Design review of a nanobody against Leptonema ribosomal protein uL29

The target was uL29, a protein of the large ribosomal subunit, from Leptonema. The site combined its N-terminal loop with neighbouring helical surfaces. Every structure and outcome described here was predicted by computation, and none was measured.

Target sequence: MATKVKMKDLSSADLQNQLESLRTELREARFQFGITRTITNPARVRKAKKDISRILTLLHERNRKGSN

Starting nanobody sequence: QVQLVETGGGLVQAGGSLRLSCAASGRIPIPPIMAWFRQAPGTEREFVALITVSGKTYYADSVKGRFVISRDNDKNMAYLQMNSLKSEDTAIYYCGAVHYISEDFEPIERNFDYWGQGTQVTVSS

Backbone model:
């Protein structure tokens, strides 16, 4: 049976770390596009943006509920 | 780029213990999520254990209660303490890393961004 790790079960500290990692990845992709005029992995860029949005939603919900 | 180097493999008798280390180096502005996998001849690389940056741990059923994953974020190290070793634990053990977990993340080989070269663990009967 495959183990799953759910984003919603991560600590707020883990979510903040992931947010910074994803933002760094997007900054690097934008920099490389400015140099090469190609996007090396467009699907990964789209997924990163989607994951950022989900992380922000989870963090916002936790702030509204008092940092659970 | 992140480089991973495993150490600590070797030959050990059944019932014994061994501790693996994985050093992460390179450009690491934010510590990655780290995991151990293993591969025996004729099999696919199988999940062993995962540890998040904050220290949450996940284990494959086959090693739960015997193996303990840990990390030192200041040193960018992950460790795998393997106790009560069995012959079926014989494999090449690989350290893997990923910077973030997507929704409903499965800890399978293709979902990790970086891999070490592996270290052989051989458990003799």
């Amino acid at each position: 049976m495959a183990t799953k790790v759910k984003m919603k079960d991560l600590s707020s500290a883990d979510l903040q770390n992931q947010l910074e990692s994803l933002r760094t990845e997007l900054r690097e992709a934008r920099f490389q596009f400015g140099i090469t005029r190609t996007i090396t992995n467009p699907a990964r860029v789209r997924k990163a943006k989607k994951d950022i949005s989900r992380i922000l939603t989870l963090l916002h919900e936790r702030n509204r509920k008092g940092s659970n | 780029q992140v480089q991973l180097v495993e150490t600590g493999g070797g030959l050990v008798q059944a019932g014994g213990s061994l501790r693996l280390s994985c050093a992460a180096s390179g450009r690491i502005p934010i510590p990655p999520i780290m995991a151990w996998f293993r591969q025996a001849p004729g099999t696919e690389r199988e999940f062993v254990a995962l540890i998040t940056v904050s220290g949450k741990t996940y284990y494959a059923d086959s090693v739960k209660g015997r193996f303990v994953i840990s990390r030192d974020n200041d040193k960018n190290m992950a460790y795998l303490q393997m106790n009560s070793l069995k012959s079926e634990d014989t494999a090449i053990y690989y350290c893997g890393a990923v910077h973030y977990i997507s929704e409903d993340f499965e800890p399978i080989e293709r979902n990790f961004d970086y891999w070490g070269q592996g270290t052989q663990v051989t458990v003799s009967s």

Residues are numbered sequentially along each chain, not by an antibody scheme. In the starting model, the nanobody's CDR1 lay against the target helix around Asn17 and Ser21, and CDR2 hydrogen-bonded to target Asp14. CDR3 followed the target's N-terminal loop and also reached its Gln18, Arg44, Lys47 and Arg54. All substitutions were in the nanobody, and each trial was built on and compared with the current lead, initially the starting design.

Trial 1 combined Ile33Phe in CDR1 with Ser102Asp in CDR3, and ranked worse. The phenylalanine reached target Leu10 and Gln18, and the aspartate turned a hydrogen bond with target Lys47 into a salt bridge. However, nanobody Ile30 lost touch with target Asn17 and Glu20, so the local gains may have cost CDR1 its fit. Neither substitution was kept.

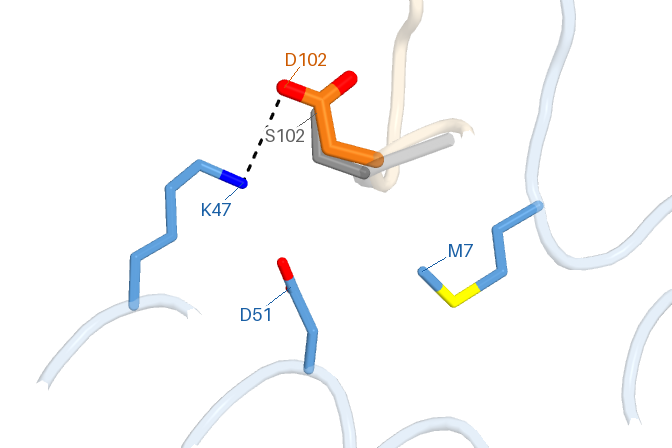
Ser102Asp near target Met7, Lys47 and Asp51, with the old side chain gray, the new one orange and target residues blue. The close-ups each come from a single predicted structure, whose polar contacts are dashed; some don't hold up in repeat predictions, and the text doesn't count them.

Trial 2 introduced Ile30Val in CDR1, Lys56Ile in CDR2 and Glu106Arg in CDR3, and the modelled interface improved. Val30 still met target Asn17 and Glu20, though not Ser21. Ile56 gave up the lysine's hydrogen bond to the backbone of target Asp9 and settled against Leu10 and Ser11, a plausible hydrophobic gain. Arg106 placed a positive charge near target Lys4, which offered no obvious benefit. All three entered the current lead, their separate effects unresolved.

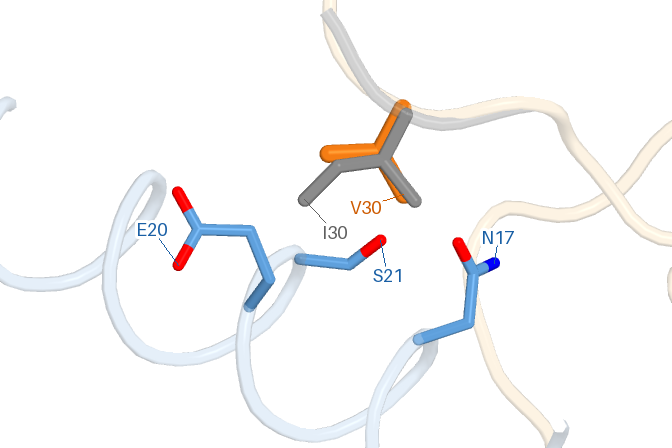
Ile30Val beside target Asn17, Glu20 and Ser21.

In trial 3, Ile101Leu and Asp104Asn in CDR3 made the modelled interaction stronger. Leu101 retained the backbone hydrogen bond to target Gln18 but lost the isoleucine's packing with Val5 and Leu10. Asp104 had only grazed the target loop in the current lead, whereas Asn104 rested against Lys4, paired backbone to backbone with Val5 and hydrogen-bonded to Lys6. Nanobody Glu103 exchanged its salt bridge with target Arg54 for a hydrogen bond to the Met7 backbone. Closer pairing with the loop probably helped, and both substitutions were carried forward.

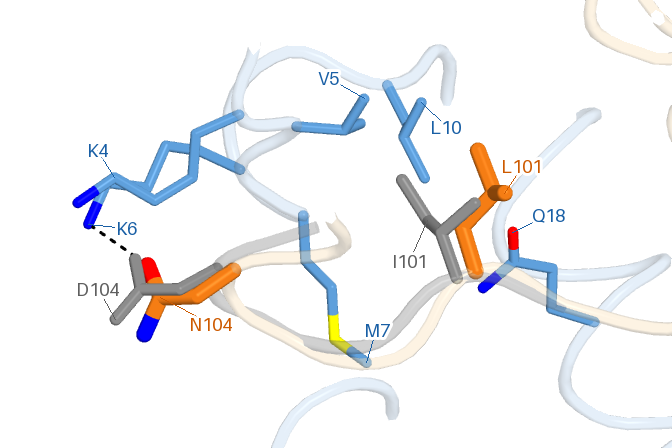
Ile101Leu and Asp104Asn with target Lys4, Val5, Lys6, Met7, Leu10 and Gln18.

Trial 4 paired Thr52Gln in CDR2 with the reversion Asn104Asp, and ranked far worse. Gln52 touched target Asp14 without the threonine's hydrogen bond, and its neighbours Val53 and Ser54 lost bonds to target Asp14 and Ser11, respectively. Asp104 again made only marginal contact with the N-terminal loop, despite the lysines there. Both regions loosened together, so neither substitution could be blamed alone.

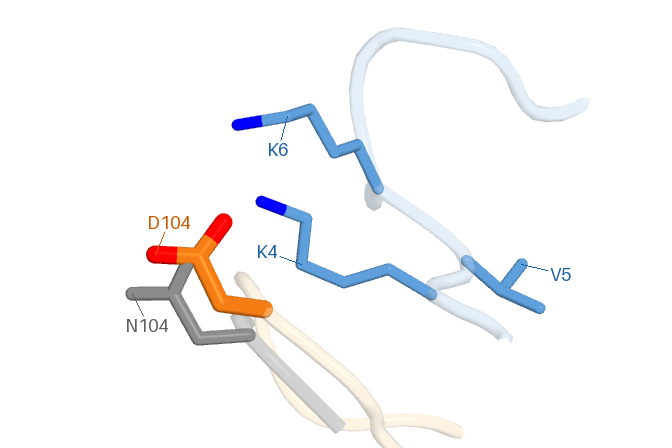
Asn104Asp beside target Lys4, Val5 and Lys6.

With Ser54Gly in CDR2 and Ser102Thr in CDR3, trial 5 saw the modelled interface deteriorate. Glycine kept the backbone bond to target Asp14 but had no hydroxyl to bond with Ser11 and Asp14. Thr102 leaned against target Lys47, which the serine now only skirted, while nanobody Glu103 and Asn104 lost hydrogen bonds to the target backbone. The added packing apparently did not repay these polar losses.

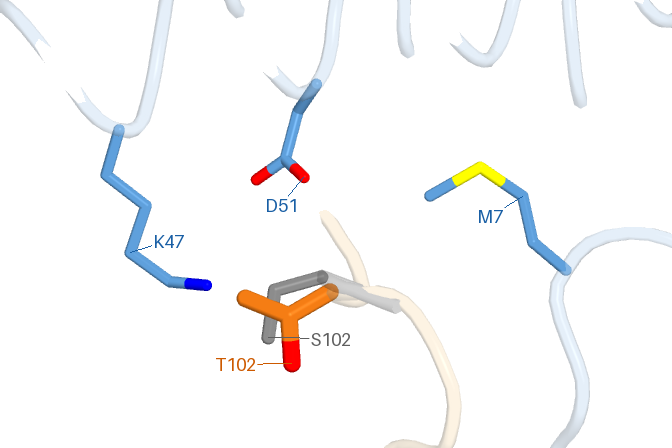
Ser102Thr near target Met7, Lys47 and Asp51.

Trial 6, Thr52Ala in CDR2 with Tyr100Leu in CDR3, ranked far worse. The variant could not be placed reliably on the target, so its contacts were unknown. It lacked both the hydroxyl that had bonded to target Asp14 and the aromatic ring that had covered Gln18 and Leu22, and either loss could have mattered.

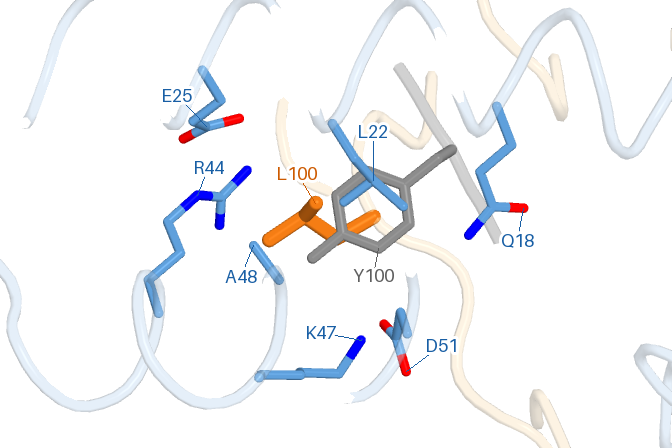
Tyr100Leu with target residues including Gln18, Leu22 and Asp51.

Trial 7 made Ile56Val in CDR2 and Phe105Tyr in CDR3, which together were expected to reduce affinity. The shorter valine no longer reached target Leu10 and Ser11. Tyr105 preserved the backbone pairing with target Val5 but not the phenylalanine's packing against it. Both substitutions were chemically conservative, yet each gave up contact with a hydrophobic target side chain.

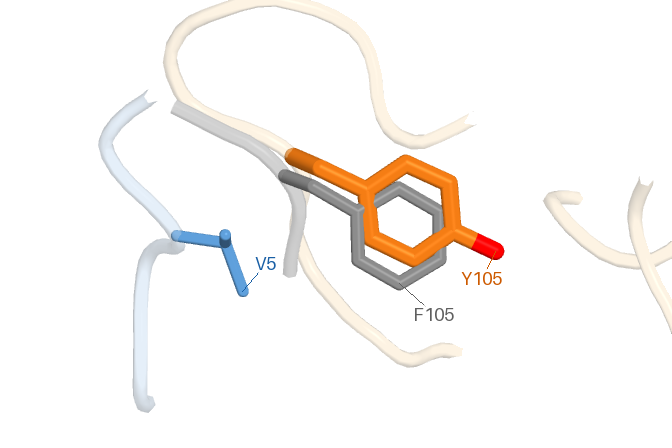
Phe105Tyr beside target Val5.

The modelled interaction became much weaker in trial 8, which carried Val53Asn in CDR2 and Phe105Ser in CDR3. Asn53 touched target Asp14 and Asn17 but lost the backbone bond to Asp14. Ser105 still paired with the backbone of target Val5, though it was presumably too small and polar to cover that side chain. A new hydrogen bond from nanobody Ser102 to target Asp51 did not rescue the design.

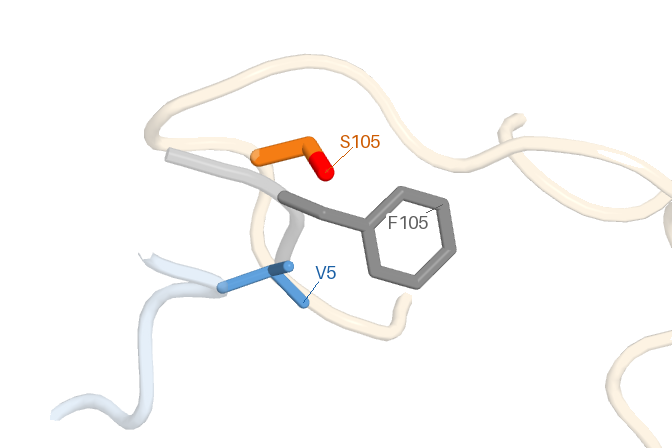
Phe105Ser beside target Val5.

Trial 9 joined Val30Asn in CDR1 to the CDR3 reversions Leu101Ile and Arg106Glu, and ranked worse. Ile101 recovered its packing with target Val5 and Leu10, and Glu106 lay against Lys4, removing the like-charge pairing. Asn30, however, made only faint contact with the target helix, and nanobody His99 and Glu103 lost their bonds to target Ser21 and Met7. A better charge match at position 106 was not enough in this combination.

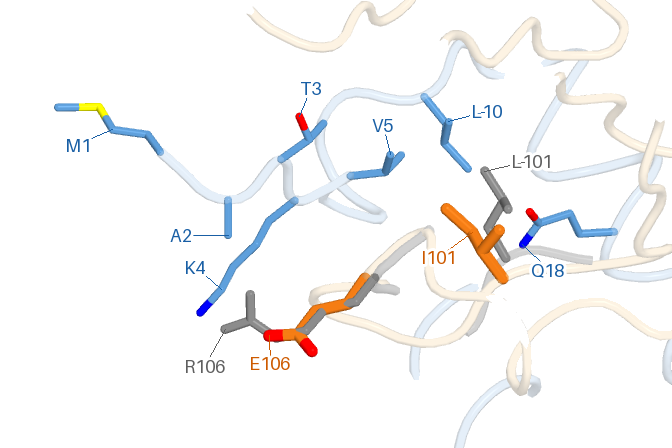
Leu101Ile and Arg106Glu with target residues including Lys4, Val5, Leu10 and Gln18.

In trial 10, Ser54Arg and Tyr58Phe in CDR2 accompanied Arg106Tyr in CDR3, and the modelled interface deteriorated sharply. Arg54 of the nanobody lay over target Ala13 and Asp14, but formed no salt bridge and lost the serine's side-chain hydrogen bonds. Phe58 kept target Val5 and lost Thr3. Tyr106 rested against target Lys4, while nanobody Asn104 lost its backbone pairing with Val5. As with glycine, the result suggested that position 54 suited a small hydroxyl side chain.

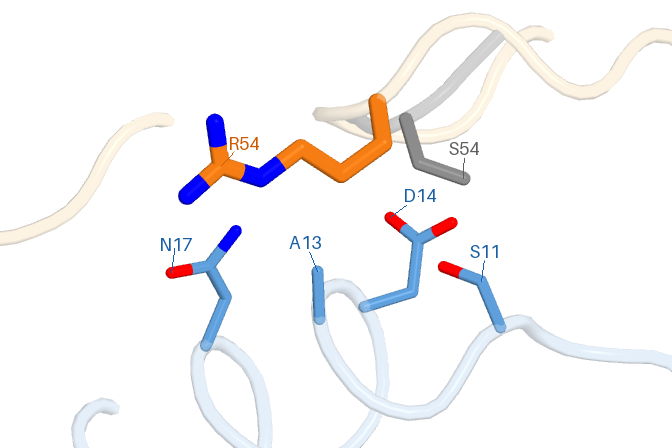
Ser54Arg near target Ser11, Ala13, Asp14 and Asn17.

Trial 11 spanned the three CDRs with Ile33Val, Val53Ile and Phe105Leu, and was expected to reduce affinity substantially. Position 33 remained marginal, and Ile53 kept its backbone bond to target Asp14 while adding contact with Asn17. Leu105 lost the packing against target Val5, and neighbouring Asn104 lost its hold on target Lys4 and Lys6. Tyrosine, serine and leucine had now all failed to reproduce the phenylalanine's contact, hinting that its particular shape and nonpolar ring mattered.

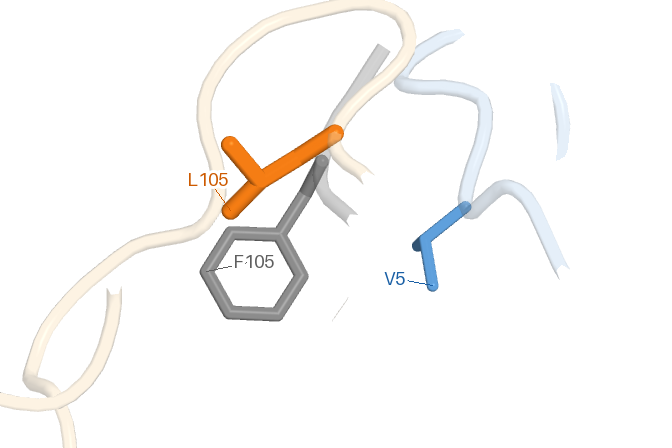
Phe105Leu beside target Val5.

Trial 12 placed Pro107Gly and Arg110Ala in CDR3 and ranked far worse. No trustworthy binding arrangement emerged. Pro107 had rested against target Thr3, whereas Arg110 had no consistent target contact. Exchanging rigid proline for flexible glycine may have unsettled the loop, though the arginine could also have supported its shape.

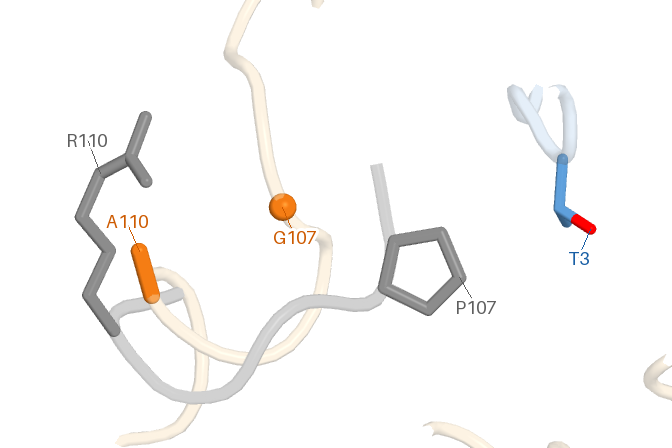
Pro107Gly and Arg110Ala near target Thr3, with the variant laid onto the earlier design's pose.

Trial 13 brought in Ile33Pro in CDR1 and His99Pro in CDR3, and the modelled interaction grew stronger. Contacts at the substituted positions were unchanged: Pro33 only brushed target Gln18, and Pro99 kept the backbone bond to Ser21. The gains lay elsewhere, with nanobody Pro29 meeting target Thr24, Val30 meeting Ser21 and Val53 meeting Asn17. The prolines may have held the loops in a shape suited to the helix. Both joined the current lead.

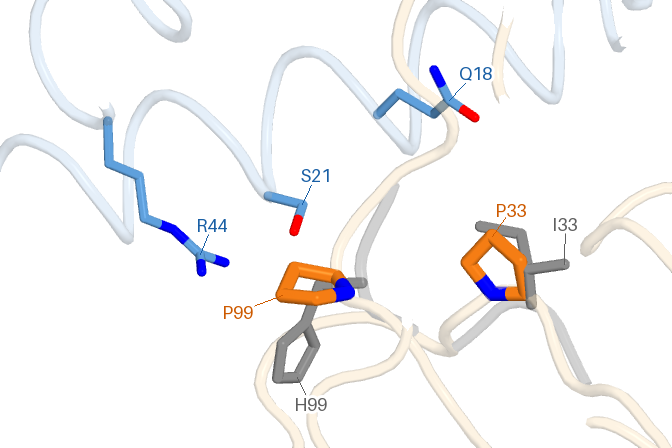
His99Pro and Ile33Pro with target Gln18, Ser21 and Arg44.

For trial 14, Tyr58Leu in CDR2 and Tyr100Arg in CDR3 left the modelled interaction much weaker. Leu58 kept target Thr3 but lost Val5. In the current lead, Tyr100 covered target Gln18 and Leu22 and hydrogen-bonded to Asp51. Arginine kept that packing and formed a salt bridge with Asp51, but also came close to the positive target Arg44. Repulsion there and reduced coverage of Val5 were both plausible costs.

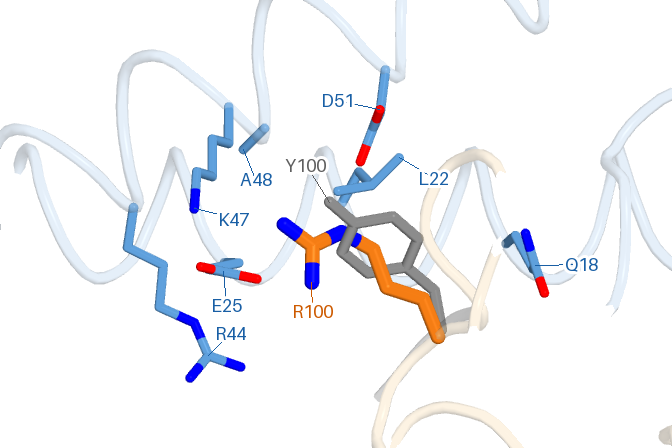
Tyr100Arg with target residues including Gln18, Leu22, Arg44 and Asp51.

Trial 15 combined Pro31Gln in CDR1 with Ser102Glu and Pro107Gln in CDR3, and ranked far worse. Gln31 retained the backbone bond to target Asn17, but nearby Pro29 and Val30 lost contacts with the helix. Glu102 gained no salt bridge with target Lys47, and Gln107 lost the proline's contact with Thr3. Removing two prolines may have relaxed both loops, although the glutamate's effect was not isolated.

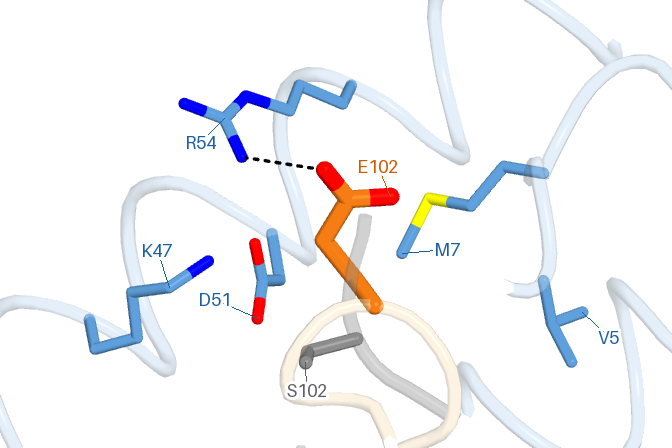
Ser102Glu near target Val5, Met7, Lys47, Asp51 and Arg54.

Trial 16 tested Val53Leu in CDR2 with Tyr100Thr and Asp113Asn in CDR3, and the modelled interface deteriorated. Leu53 made the same contacts as valine. Thr100 still touched target Gln18 and Leu22 but fell short of Asp51, and neutral Asn113 lost the salt bridge to target Arg44. CDR1 also shed contacts, including the salt bridge from its Arg27 to target Glu28. The lost polar interactions offered a likely explanation.

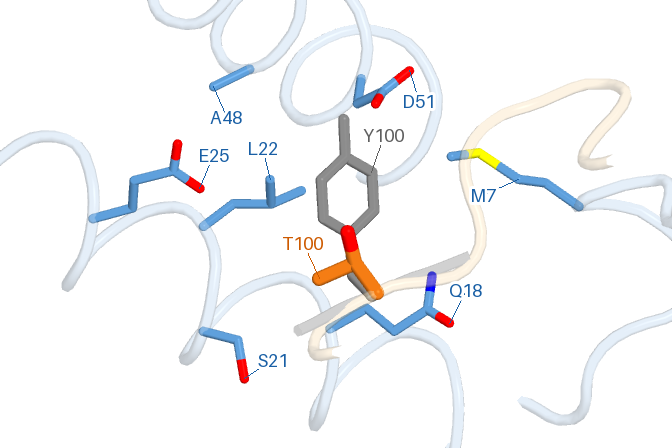
Tyr100Thr with target residues including Gln18, Leu22 and Asp51.

In trial 17, Arg27Lys in CDR1 and Leu50Arg in CDR2 were expected to reduce affinity. Lysine preserved the salt bridge with target Glu28, and Arg50, like the leucine, scarcely reached Val5. Elsewhere, nanobody Tyr58, Glu103 and Pro107 lost packing with target Val5, Met7 and Thr3, respectively. Contacts at the substituted positions did not explain the result, though a long, charged side chain near Val5 may have disturbed its neighbours.

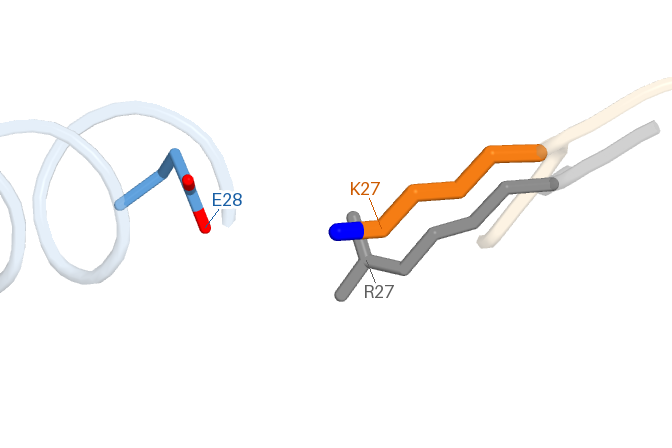
Arg27Lys beside target Glu28.

The best design overall came from trial 13. It carried Ile30Val, Ile33Pro, Lys56Ile, His99Pro, Ile101Leu, Asp104Asn and Glu106Arg, ranked far better than the start, and had a confidently predicted interface.

Final nanobody sequence: QVQLVETGGGLVQAGGSLRLSCAASGRIPVPPPMAWFRQAPGTEREFVALITVSGITYYADSVKGRFVISRDNDKNMAYLQMNSLKSEDTAIYYCGAVPYLSENFRPIERNFDYWGQGTQVTVSS

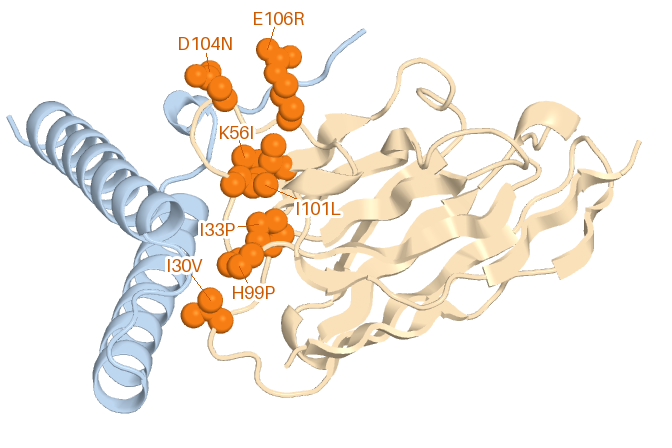
The final complex, with the target pale blue, the nanobody pale orange and side chains that differ from the start as orange spheres.

Because substitutions were always tested in groups, the preferences at single positions remain inferences. Along the target's N-terminal loop, the predictions favored backbone pairing with Val5 through nanobody Asn104 and Phe105, with Phe105 and Tyr58 covering its side chain. Glu103 bonded to the target's Met7 backbone, and Pro107 and framework Phe47 met Thr3. Around target Ser11 and Asp14, the models favored the short hydroxyl side chains of Thr52 and Ser54, with hydrophobic Ile56 reaching target Leu10. Tyr100 suited the span from target Gln18 and Leu22 to Asp51. Prolines at 33 and 99 accompanied a closer fit to the helix, while a positive residue at 27 and a negative one at 113 matched target Glu28 and Arg44.

The predictions argued against removing the CDR2 hydroxyls, replacing Tyr100 or Phe105, or giving up the prolines at 31 and 107. They also gave little reason to chase new salt bridges at the expense of existing packing and backbone hydrogen bonds.